User: The surface for this minibinder to cover is a patch of strands and adjoining loops on a putative blue copper protein from Flavihumibacter petaseus.

Target: MVFVSLAGCSKGDSYGSSGSNNNNGNNNTSTVLMENNNYSKASLTIKKGSTVTWKNNDYTTHNVTADDNSFNSGDIIAGYSYSRKFDASGTFPYHCTHHATMKATVVVN

Starting binder, 72 residues: DSARAEIRKVIDEMFSKIDAAQNGGPLLQSGMSKKKRKKLTKLNKQLETAAKKNNVKGAKKVADEKVKVALQ

The predicted pose of the binder on its target:
């Protein structure tokens, strides 16, 4: 197993915080798009037990890899989606292993 | 340039056809057979290659095949 140490992954948010909350804390499914080599939400806040779906809206391959490796979608091909239920509270920064600047965070309350 | 714009149009049409056939629901990889996943992974690589080379005709051919396989 090859380990790659990356600087700055623990900082969390970059831009466009979606933490302004309205219904972000409900137990519904939330969707994050992957397009233009980026995640559509830099920060997504959900309630414990909610499901997040990442949809690849690019023609390139992306993935959702936790910075601490606690979850990994594997490669998500164009037009397809990955879903994960978050049962534990916490802050979960993640990135795409194919695109170094592509990163975001899920906050579970 | 115009080749890159045409390739984006091909990709948008591909997604539109898949979305319409699925009533806008997500296509999840977790429920896909190994054979279907392998076919789509190969086609995705071919699409990326055609797009990188600005091969509009090749990208359209691959995108059409990808729609056909995705909706099987």

What does that surface offer?

Model: The target presents aromatic Y59 and Y80, aliphatic I76 and I77, small A78 and G79, positively charged K55, and strand backbone at S81. All structures and binding outcomes here are computed predictions, not measurements.

User: What happens with I18->L and M32->L in the binder?

Model: This candidate is predicted to bind better. The starting design has no reliable placement, whereas now loop residue L32 rests against target Y80, and L18 in helix 1 grazes target G79. Leucine plausibly suits the aromatic ring, but either replacement could be responsible. Both are kept.

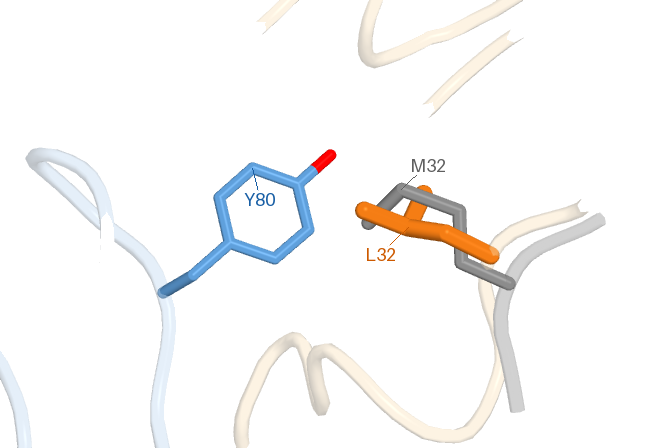
M32->L beside target Y80, with the old side chain gray, the new one orange and target residues blue. Dashes in these pictures mark polar contacts in a single prediction; the text follows the consensus of the predictions, so the two can differ.

User: What about L27->R and Q29->W in the loop?

Model: The modelled interaction is essentially unchanged. Both positions still touch target Y80 and form backbone hydrogen bonds with target S81, while position 29 trades target I76 for I77. Bonding through the backbone may explain the tolerance here. Neither replacement is kept.

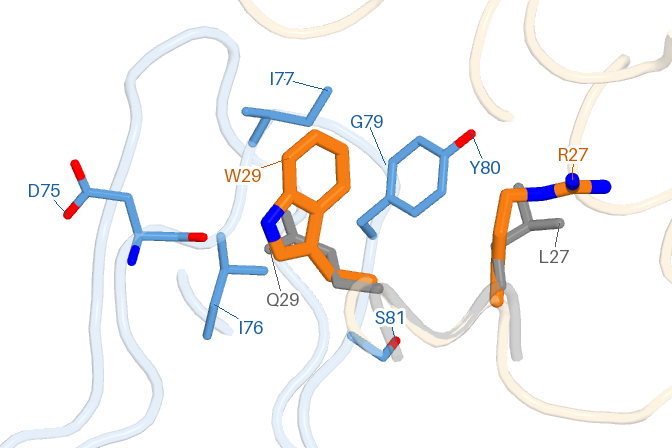
L27->R and Q29->W with target I76, I77, Y80 and S81.

User: And L28->A with L32->A?

Model: The pair is predicted to be very harmful. These loop leucines lie against target S81 and Y80, respectively, and with alanines the binder cannot be placed reliably. Lost nonpolar surface is a likely cause, so both leucines stay.

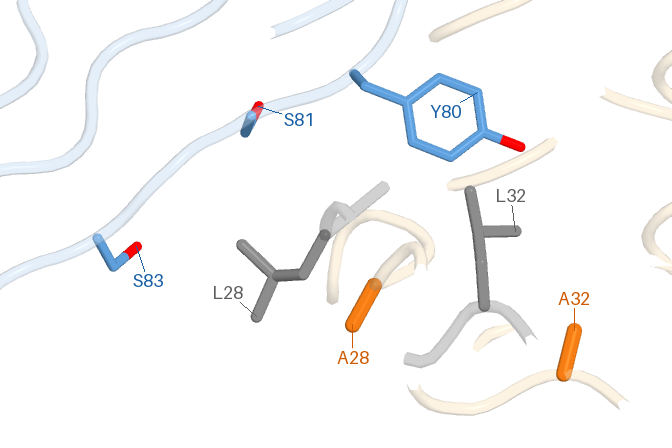
L28->A and L32->A with target Y80, S81 and S83.

User: Suppose L28->A comes with Q29->K?

Model: Predicted binding is far worse. In the best design so far, Q29 hydrogen-bonds to the backbone of target D75 and S81 and nestles against target I76 and Y80. This candidate has no dependable pose. Lysine lacks glutamine's amide, though shortening L28 could also matter.

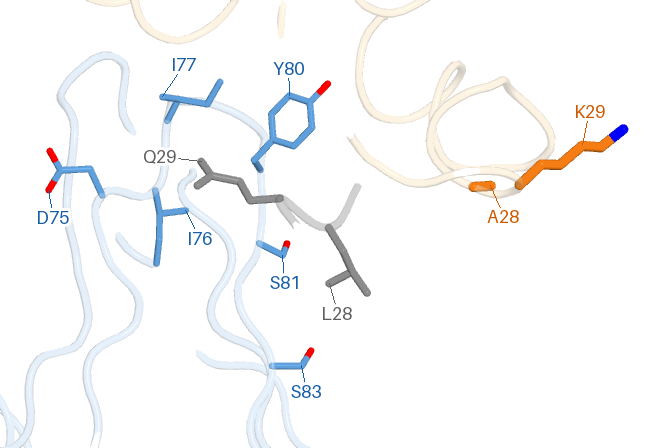
L28->A and Q29->K, laid onto the earlier pose, with target D75, I76, Y80 and S81.

User: How does Q29->K fare with A51->T?

Model: The modelled interaction gets weaker, and no clear placement emerges. Binder A51, in helix 2, sits against target Y59, where a branched threonine might crowd the ring. Its effect cannot be separated from the loss of Q29.

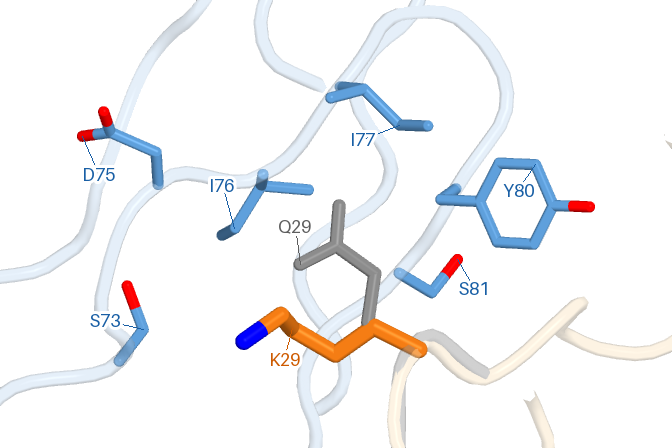
Q29->K, laid onto the earlier pose, with target D75, I76, Y80 and S81.

User: What does K52->S do?

Model: It is predicted to be harmless, but brings no gain and is not kept. This helix 2 lysine only brushes target Y59, and serine makes no lasting contact, so there seems little to lose.

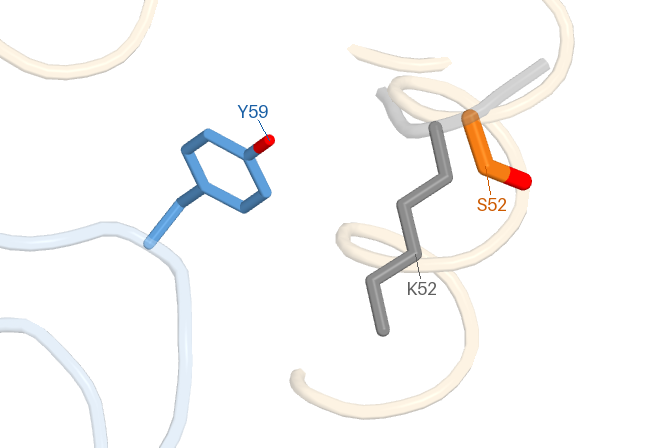
K52->S with target Y59.

User: And N44->F with A51->L, both in helix 2?

Model: This candidate is predicted to bind far worse, with no settled pose. Binder N44 normally touches target I77 and hydrogen-bonds to target T61 and the A78 backbone. A phenylalanine side chain cannot form such bonds, and leucine may be too bulky beside target Y59. Either could explain the loss.

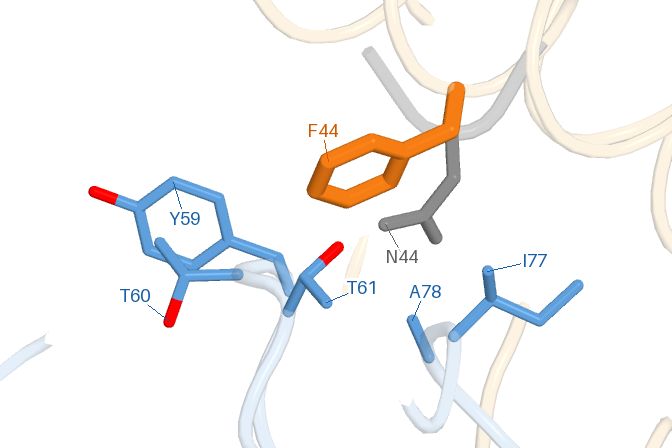
N44->F with target T61, I77 and A78.

User: What about F15->W in helix 1?

Model: That replacement is predicted to be harmful. Binder F15 fits against target N57, D58, A78 and G79, while tryptophan leaves the placement uncertain. Its larger ring system may not fit there.

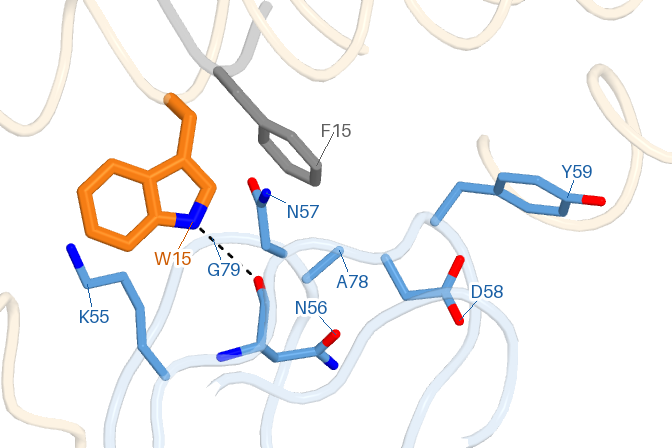
F15->W with target N57, D58, A78 and G79.

User: And F15->Y?

Model: Again the modelled interaction gets weaker, and phenylalanine's contacts give way to an uncertain pose. Tyrosine adds only a hydroxyl, suggesting that the site accepts extra length or polarity poorly.

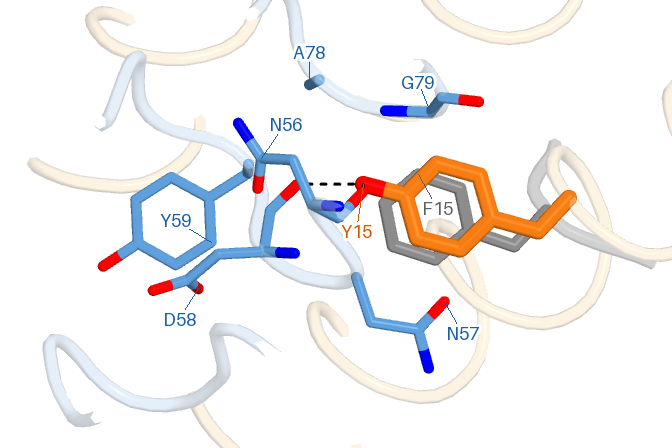
F15->Y with target N57, D58, A78 and G79.

User: What comes of L40->T with K52->L in helix 2?

Model: The candidate is predicted to bind worse and lacks a reliable placement. Binder L40 lies against target I77 and Y80, which a shorter, more polar threonine would probably cover less well. Position 52 only skims target Y59 and tolerates serine, so suspicion falls on L40->T, without proof.

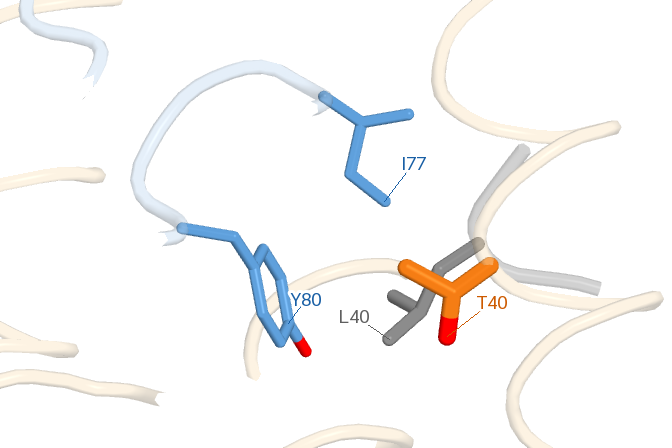
L40->T with target I77 and Y80.

User: How about A70->R in helix 3?

Model: Predicted binding stays about level. Either side chain only grazes target Y80. Elsewhere, binder R8 gains a hydrogen bond to the target N57 backbone, while binder F15 and L40 lose touch with target D58 and I77, respectively. These shifts may cancel, and A70 stays.

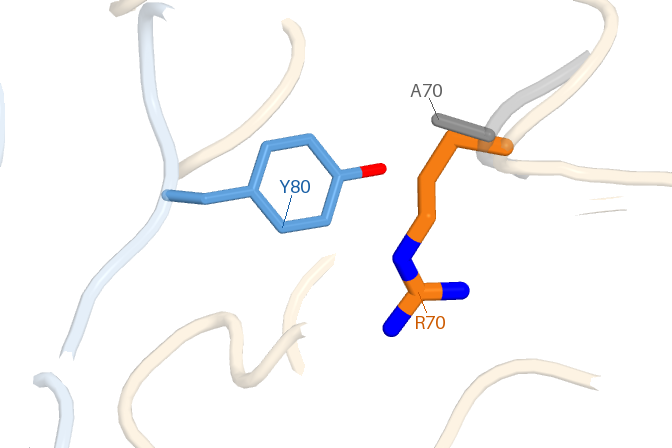
A70->R with target Y80, the earlier binder laid onto the new pose.

User: And Q22->Y with E48->Y?

Model: Together they are predicted to be harmful. Position 22 in helix 1 loses its faint contact with target K55, while position 48 in helix 2 still meets target Y59 and T60. Target I77 exchanges binder L40 for Q29. These small shifts do not clearly explain the result.

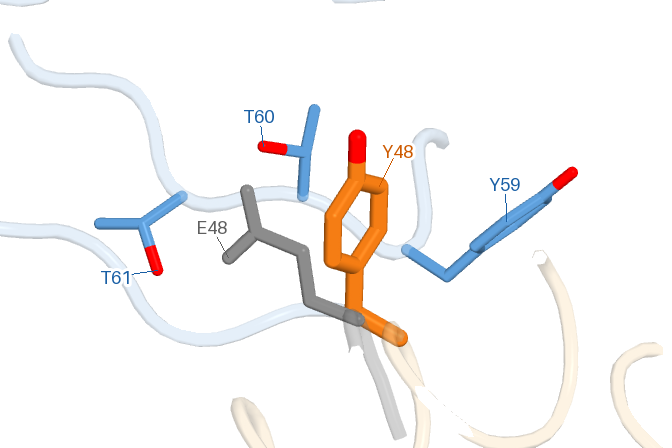
E48->Y with target Y59, T60 and T61.

User: What does L27->V do in the loop?

Model: The modelled interaction gets stronger, making this the best design so far. Valine keeps leucine's contact with target Y80 and its backbone bond to target S81. Binder F15 loses target D58 and binder L40 loses target Y80, so the contacts do not account for the gain.

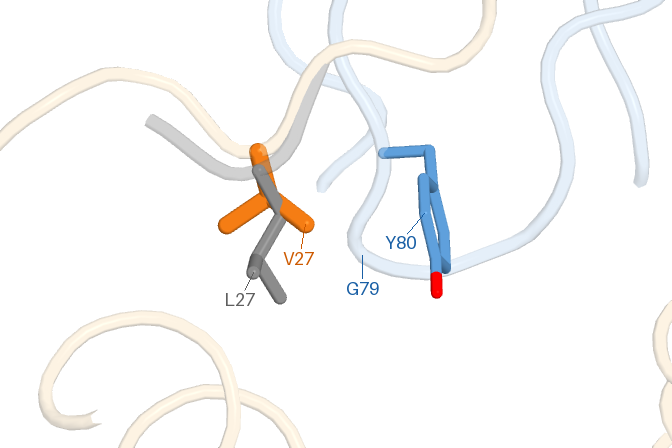
L27->V with target G79 and Y80.

User: And D19->E in helix 1?

Model: It is predicted to be helpful and is carried forward. Both acids form a salt bridge with target K55. Glutamate is one methylene longer, which may let the charges meet more comfortably.

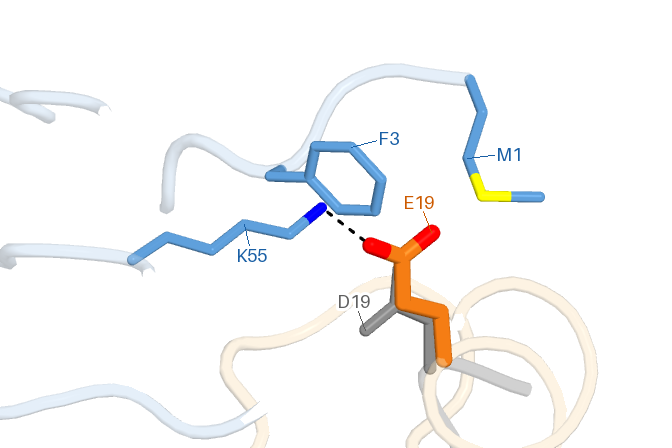
D19->E with target M1, F3 and K55.

User: What about F15->I with K34->S?

Model: This candidate is predicted to bind far better, and both replacements are kept. Binder I15 retains target N57 and G79 but gives up A78, which binder M14 now covers. Binder L18 settles against target G79, and binder L40 regains target Y80. A smaller nonpolar residue at 15 may let helix 1 seat more closely, consistent with the tryptophan and tyrosine results. Position 34 in helix 2 has no persistent contact before or after, but could contribute indirectly.

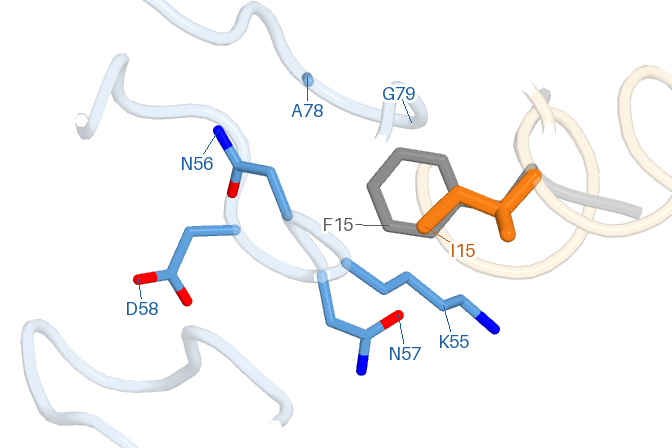
F15->I with target N57, A78 and G79.

User: How does E19->R fare?

Model: The modelled interaction gets weaker. Arginine lies against target K55 and hydrogen-bonds to target N57, and binder P26 picks up target T53, but the salt bridge is gone. Those contacts apparently do not make up for placing like charges together, so E19 stays.

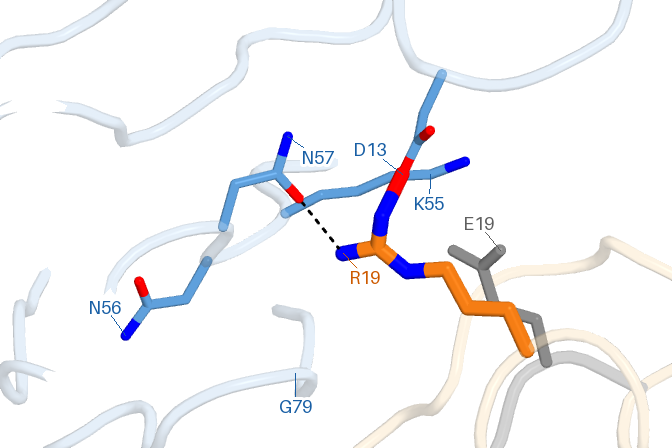
E19->R with target K55 and N57.

User: And Q29->K alone?

Model: It is predicted to be very harmful. Here Q29 bonds to the backbone of target D75, I77 and S81 and touches target I76 and Y80, whereas lysine holds no stable contact. Binder V27 and L28 also lose their contacts with the target strand, suggesting that position 29 anchors the loop. Since tryptophan is tolerated in an earlier pair, lysine's charge or flexibility may matter more than the missing amide.

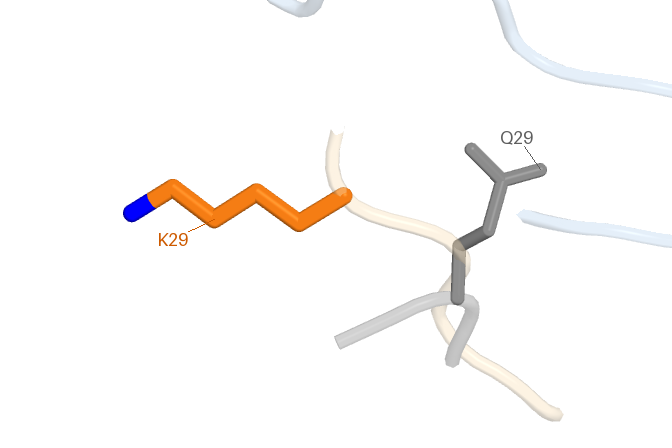
Q29->K, with the earlier binder laid onto the new pose.

User: Which design is best overall?

Model: The one carrying F15->I, I18->L, D19->E, L27->V, M32->L and K34->S. It is predicted to bind far better than the start, with a confidently modelled interface.

Final binder: DSARAEIRKVIDEMISKLEAAQNGGPVLQSGLSSKKRKKLTKLNKQLETAAKKNNVKGAKKVADEKVKVALQ

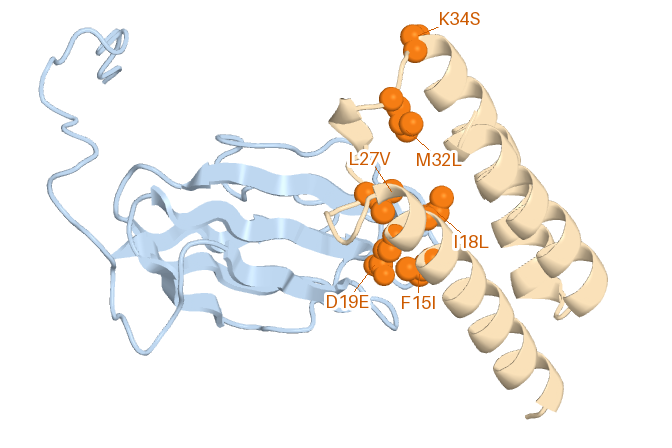
The final complex, with the target pale blue, the binder pale orange and side chains that differ from the start as orange spheres.

User: What does this target want from a binder?

Model: The predictions favor a loop that pairs its backbone with target S81 through binder V27 and Q29, with L28 alongside. Binder V27, Q29, L32 and L40 surround target Y80, and Q29 also bonds to the neighboring target loop.

In helix 1, they favor nonpolar M14, I15 and L18 over target A78 and G79, and an acid at 19, preferably glutamate, facing target K55. In helix 2, binder N44 supplies hydrogen bonds, while small A51 joins helix 1 residues I7 and I11 around target Y59.

They disfavor tryptophan or tyrosine at binder position 15, arginine at 19 and lysine at 29. From paired replacements only, they also caution against shortening leucines 28, 32 and 40, adding bulk at 44 and 51, or placing tyrosines at 22 and 48.